Researcher: The target is a ribosomal protein N-acetylase, an acetyltransferase from Chromatiaceae: MFCRWLERYMAGDNCHHGVCHTHFLITREGVPVGHIAEYLYDRQVRWGADGWCKLCYLGFDVHPDYWGQGIMKSALRRYISDGFNEDRFKHLIAECLTTNARSKRLLEGLGFEPVQVGSFDQFRHMWKYKGLIPKARYCYSHERWSEQVMQKSND

The starting design is a 70-residue minibinder: MAKRGKLILVPPDTSPERLDAQLDAIARFFARYGYKATPRPRRVEKIEGQIVIDVDVDIRPLTAAERAAQ

Where do they meet?

Modeller: All structures and binding effects here are computed, so none should be taken as an experimental result. The binder's first strand pairs with a target strand through backbone hydrogen bonds to L25 and T27. Its first helix lies against target F2, Y9 and the stretch from E29 to P32. Its other strands face a target helix carrying S74, R77, R78 and D82. We compare each variant with the incumbent, the best design so far, beginning with this one.

Researcher: Imagine a variant differing only by F29W. How does its affinity compare?

Modeller: Predicted affinity is comparable. Binder F29, in the first helix, packs against target P32. The larger tryptophan keeps that contact and reaches target L6, while binder Y33 loses target F2. There seems to be room for a bigger ring, without net benefit.

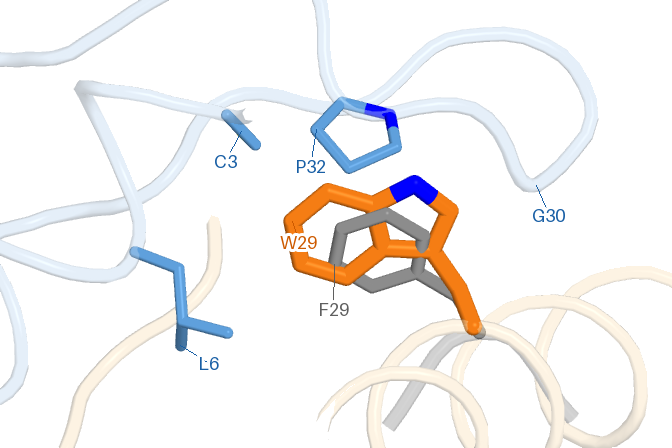
F29W with target L6 and P32; in all close-ups the old side chain is gray, the new one orange and target residues blue. In every panel, a dashed line is a polar contact in that particular model; a bond that most other predictions lack is treated as absent in the text.

Researcher: Is R43L bad news for binding?

Modeller: It is predicted to be neither good nor bad. On the binder's second strand, R43 forms a salt bridge with target D82 but sits near the like charge of target R78. Leucine only grazes R78, so attraction and repulsion disappear together and may cancel. Binder L7 also picks up target Y9.

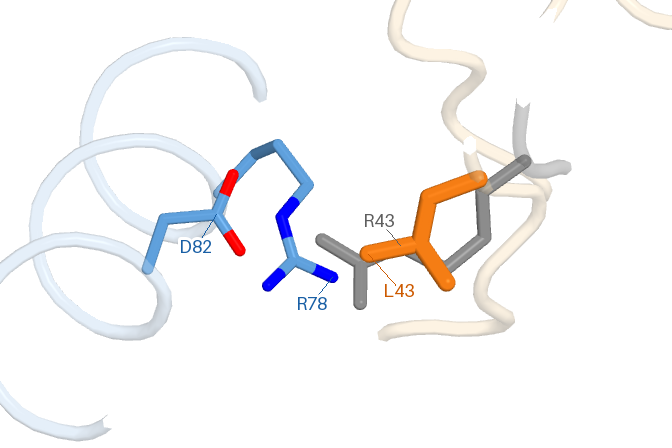
R43L with target R78 and D82.

Researcher: Does R43E improve binding?

Modeller: No, it is modelled as roughly neutral. Glutamate gives up the bridge to target D82 and hardly meets R78, although binder V10 and P11 gain contacts with target S74 and R28. Positive, nonpolar and negative side chains fare alike, suggesting this position contributes little.

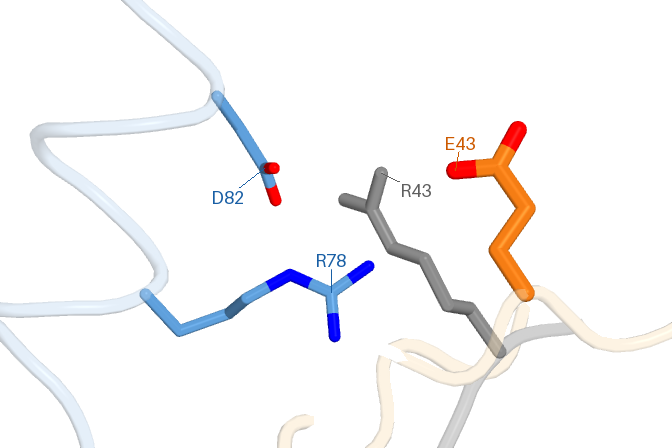
R43E with target R78 and D82.

Researcher: Is L7Q favourable or unfavourable?

Modeller: Strongly unfavourable in the prediction. Binder L7 sits in the pairing strand against target L25, and with glutamine the model cannot place the binder reliably. A polar amide is probably a poor partner for that hydrophobic side chain.

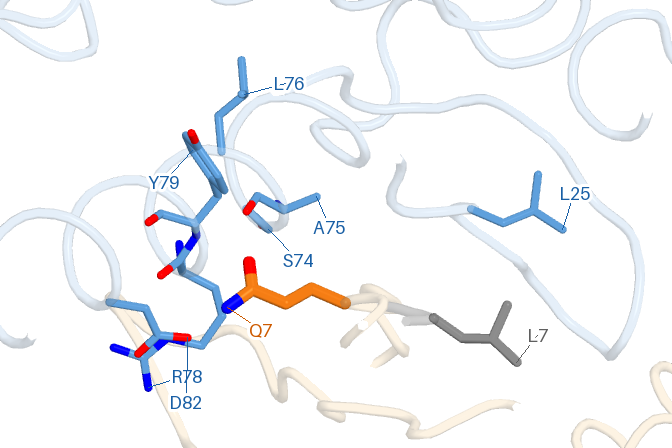
L7Q laid onto the incumbent's pose, with target residues including L25, A75 and R78.

Researcher: How does L9F alter recognition of the target?

Modeller: Predicted recognition worsens sharply, leaving no dependable binding mode. Binder L9, on the same strand, merely brushes target T27, so its interface contacts do not explain this. Leucine may instead support the binder's own packing.

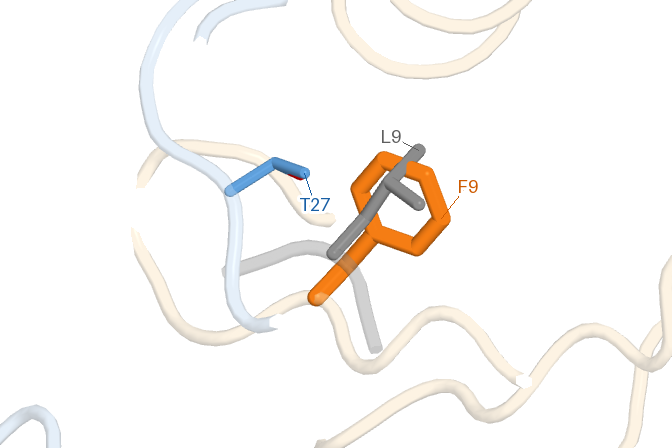
L9F with target T27.

Researcher: What does F29Q do to the bound state?

Modeller: It is predicted to destabilise it. Glutamine leaves target P32 and touches F2, while binder Y33 and Y35 gain target C3 and L6. These additions apparently cannot replace an aromatic ring lying against proline, which both phenylalanine and tryptophan supply.

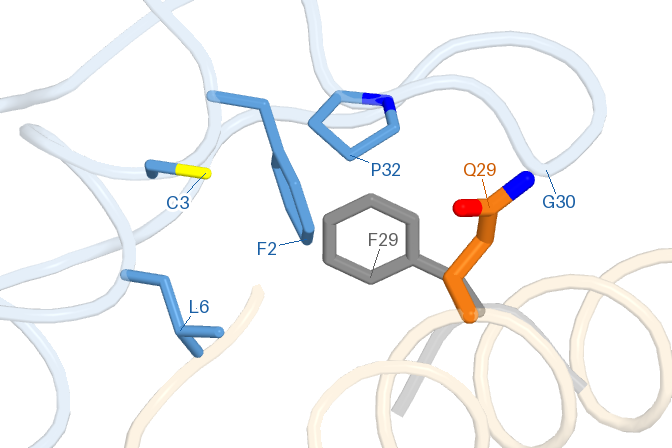
F29Q with target F2, C3, L6 and P32.

Researcher: How does affinity compare with Q50G?

Modeller: Expected affinity is lower. Binder Q50, on the third strand, hydrogen-bonds to target S74 and the backbone of Q69. Glycine makes no lasting contact. Binder I47 also comes away from target R77 and R78, and Y33 from F2, so the glutamine may help seat its surroundings.

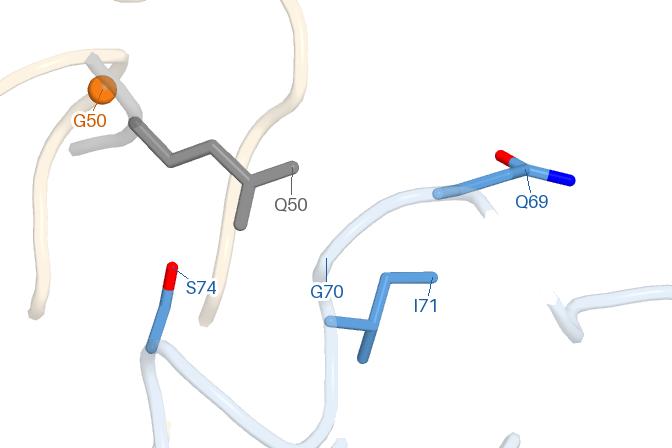
Q50G with target Q69 and S74.

Researcher: Is F29I bad news?

Modeller: Yes, very bad news in the model. Where phenylalanine rests on target P32, isoleucine yields no trustworthy complex. Being hydrophobic is apparently not enough. The position seems to prefer a flat ring, and isoleucine's branching near the backbone may also suit the helix poorly.

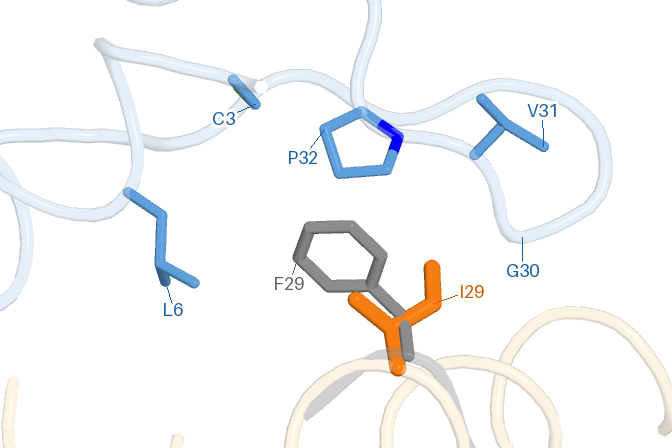
F29I laid onto the incumbent's pose, with target L6, V31 and P32.

Researcher: Does G5W improve binding?

Modeller: No, the predicted effect is about neutral. Binder G5, in the first strand, scarcely reaches target Y9, whereas tryptophan packs against target L6, Y9, M10, L25 and H35. The binder shifts, gaining hydrogen bonds to the backbone of target G12 and H23 but losing the salt bridges from its R43 and E45 to target D82 and R78. Gains on one side seem to be paid for on the other.

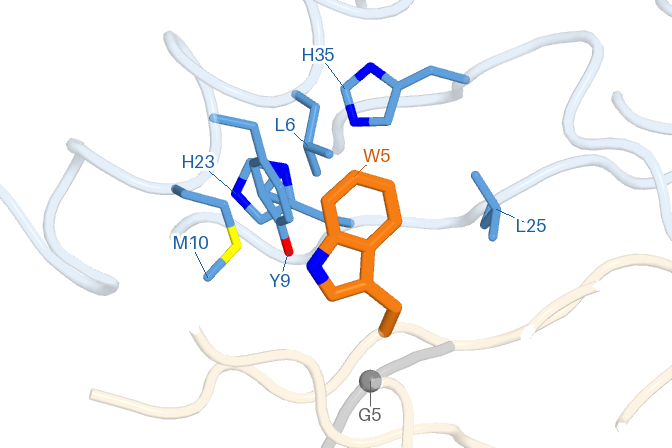
G5W with target L6, Y9, M10, L25 and H35.

Researcher: Is E48K favourable or unfavourable?

Modeller: It is computed to be highly unfavourable. Binder E48, in the loop between the second and third strands, packs on target R77 and forms a salt bridge with it. With lysine, no convincing pose emerges, plausibly because attraction becomes repulsion.

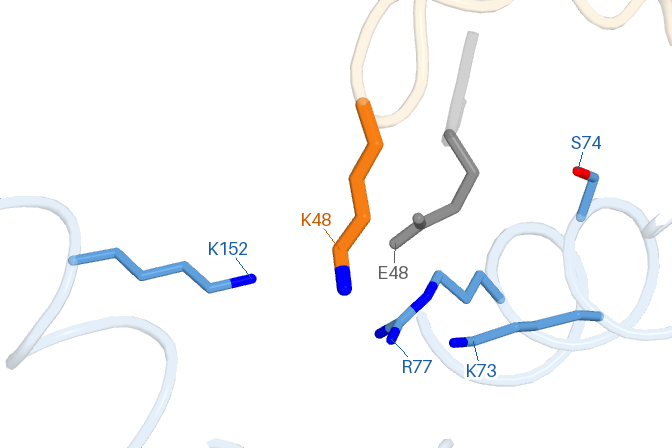
E48K laid onto the incumbent's pose, with target K73, R77 and K152.

Researcher: How does L9K alter recognition?

Modeller: Modelled recognition is far worse, and the binder's placement becomes uncertain. Again, losing a glancing contact with target T27 is no explanation. Since both a ring and a charge do badly, leucine's size and nonpolar character may be needed to hold this strand in shape.

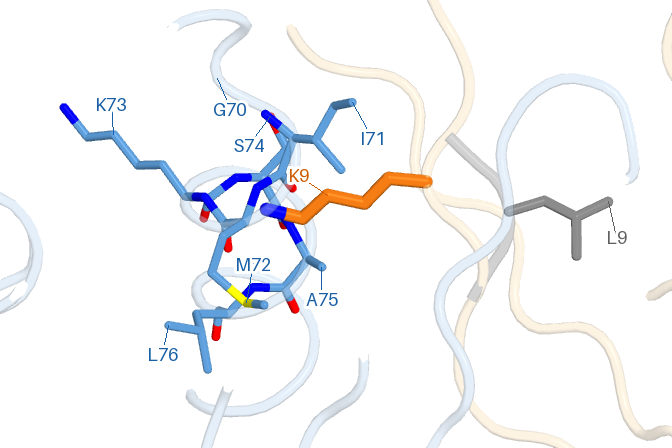
L9K laid onto the incumbent's pose, with target residues from G70 to L76.

Researcher: What is the impact of A25P on the bound state?

Modeller: A large predicted destabilisation. Alanine and proline both just skim target E29 and G30, and binder Y33 loses target F2, which seems too little to account for it. Position 25 is within the binder's first helix, which proline probably distorts because it lacks a backbone amide hydrogen.

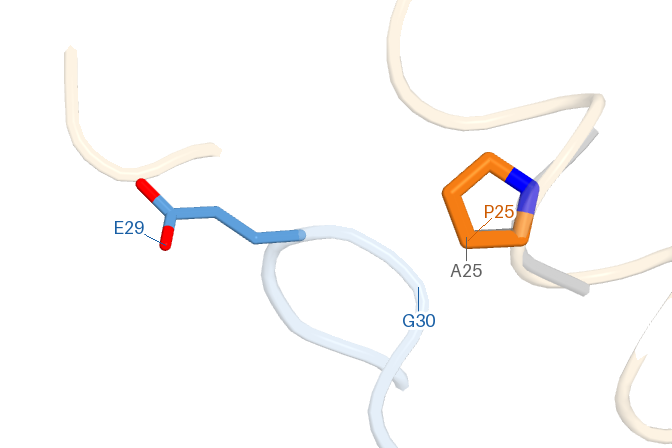
A25P with target E29 and G30.

Researcher: Suppose the only mutation is E45Q. What happens to affinity?

Modeller: Predicted affinity is roughly unchanged. Binder E45, on the second strand, packs and forms a salt bridge with target R78, which glutamine hardly touches. Meanwhile binder D13 gains contacts with target R28 and E29. Either the bridge matters little or these make up for it.

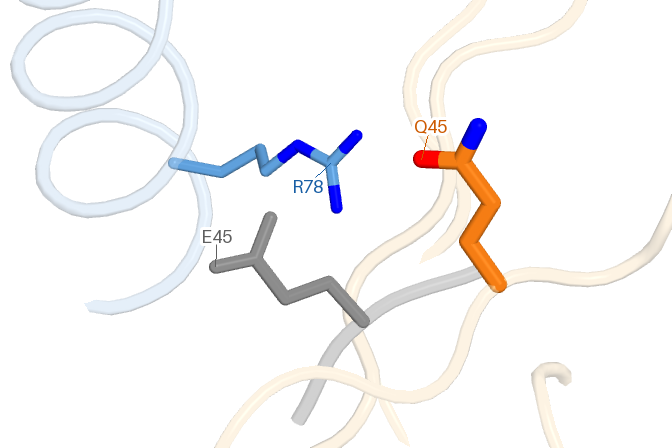
E45Q with target R78, the old binder laid onto the new pose.

Researcher: Is I59E bad news?

Modeller: Yes, the predicted harm is large. Binder I59, on the third strand, packs against target Y9 and M10, and the glutamate variant has no reliable pose. Stripping water from a charge to put it against that largely nonpolar patch is probably too costly.

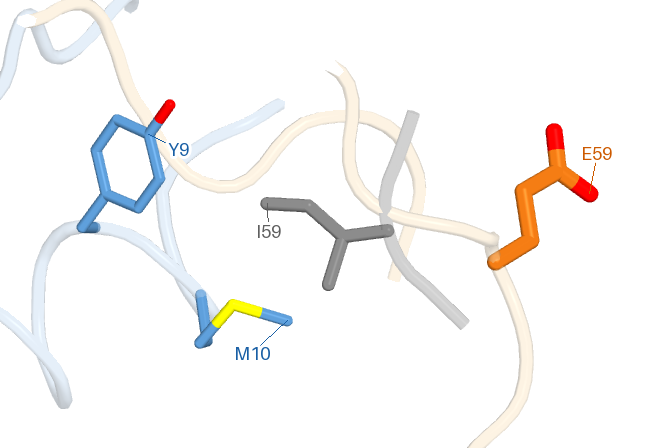
I59E laid onto the incumbent's pose, with target Y9 and M10.

Researcher: Does D54R improve binding?

Modeller: No, it makes predicted binding much worse. Binder D54, also on the third strand, lies against target R78 and near the like charge of D82. Arginine could in principle pair with D82, yet the model finds no settled arrangement. A long positive side chain likely crowds and repels R78.

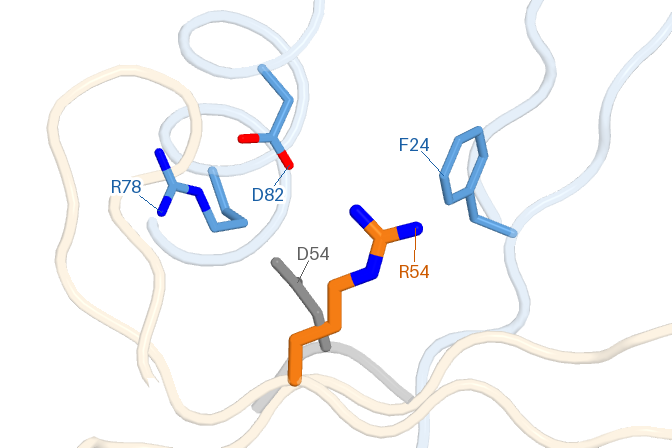
D54R laid onto the incumbent's pose, with target F24, R78 and D82.

Researcher: Is I26A favourable or unfavourable?

Modeller: Very unfavourable, by prediction. Binder I26 reaches from the first helix to target G30, and with alanine the docking is no longer credible. Glycine has no side chain, so close packing presumably relies on bulk from the binder. The isoleucine may support the binder's fold too.

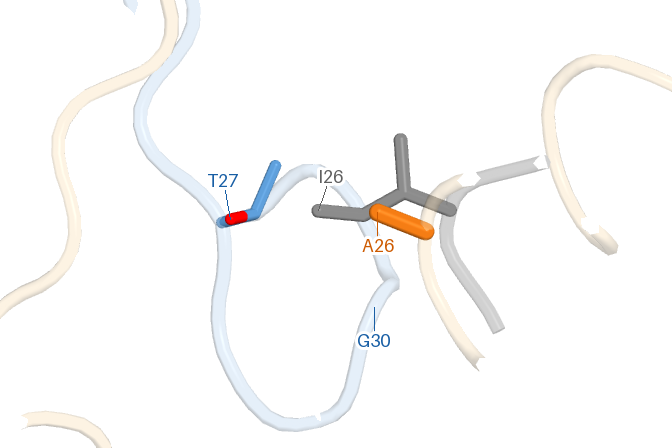
I26A with target T27 and G30.

Researcher: How does E48D alter recognition?

Modeller: Predicted recognition improves, and this variant becomes the incumbent. Aspartate loses glutamate's packing on target R77 but keeps the salt bridge and adds another to target K152. The shorter side chain seems to place its charge where both can use it, consistent with lysine's poor showing. Elsewhere, binder L7, V10 and P11 gain target T27, S74 and R28, while binder K3, Q22 and Y33 lose contacts with target Y9, E29 and F2.

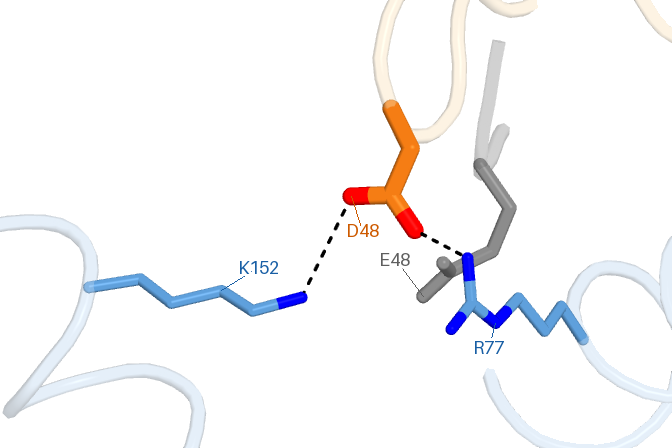
E48D with target R77 and K152, the old binder laid onto the new pose.

Researcher: With D48 in place, what does L7I do to the bound state?

Modeller: It is modelled as stabilising it, so I7 joins D48 in the incumbent. Isoleucine packs on target L25 and T27, just as leucine does. Binder K3 regains its hydrogen bond to target Y9's backbone and D48 packs on target R77, while binder F30 and Y33 lose target L25 and C3. The contacts give no clear reason for the gain. Isoleucine stays nonpolar, unlike glutamine, and its branching favours strands, so it may steady the pairing.

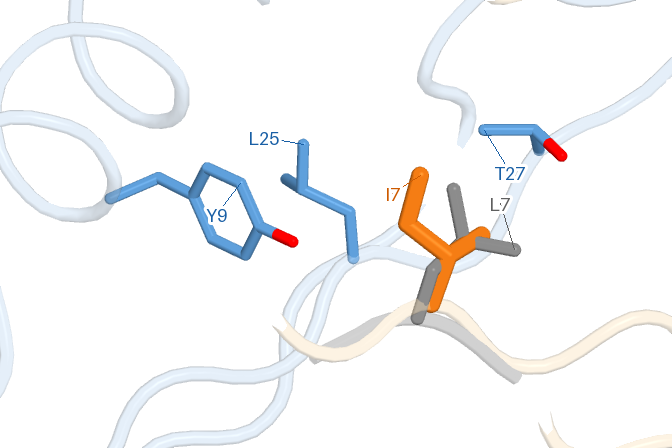
L7I with target Y9, L25 and T27.

Researcher: How does affinity compare if A25R is added?

Modeller: Expected affinity is comparable, so alanine stays. Arginine turns a faint touch into packing and a salt bridge with target E29. Binder Q22 also hydrogen-bonds to E29, while D48 loses its packing on target R77. Unlike proline, arginine suits a helix, but its bridge may be too exposed to water to add much.

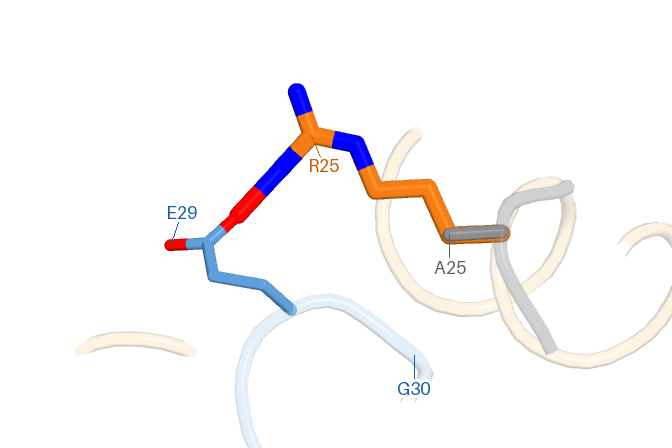
A25R with target E29 and G30.

Researcher: Which design is best overall?

Modeller: L7I+E48D, whose predicted binding is far better than the starting design's, with a confidently modelled interface: MAKRGKIILVPPDTSPERLDAQLDAIARFFARYGYKATPRPRRVEKIDGQIVIDVDVDIRPLTAAERAAQ

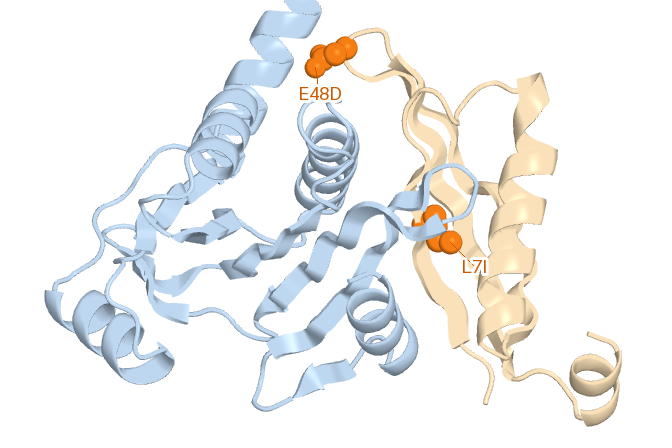
The final complex, with the target pale blue, the binder pale orange and the side chains changed by L7I+E48D as orange spheres.

Researcher: What does this target want from a binder?

Modeller: The predictions favour a strand paired with the target's backbone around L25, with a nonpolar residue at binder position 7, preferably isoleucine, and leucine kept at 9. They favour an aromatic ring at binder 29 against target P32, bulk at 26 against target G30, and a hydrophobic residue at 59 against target M10. On the polar side, they favour aspartate at binder 48 for target R77 and K152, glutamine at 50 for target S74, and keeping aspartate at 54 beside target R78.

Binder positions 5, 43 and 45 tolerate the mutations tried, as 25 does arginine, so extra contacts alone do not promise better predicted binding. The things to avoid are positive charges facing target R77 or R78, polar or charged groups in the hydrophobic contacts, and proline within the binder's first helix.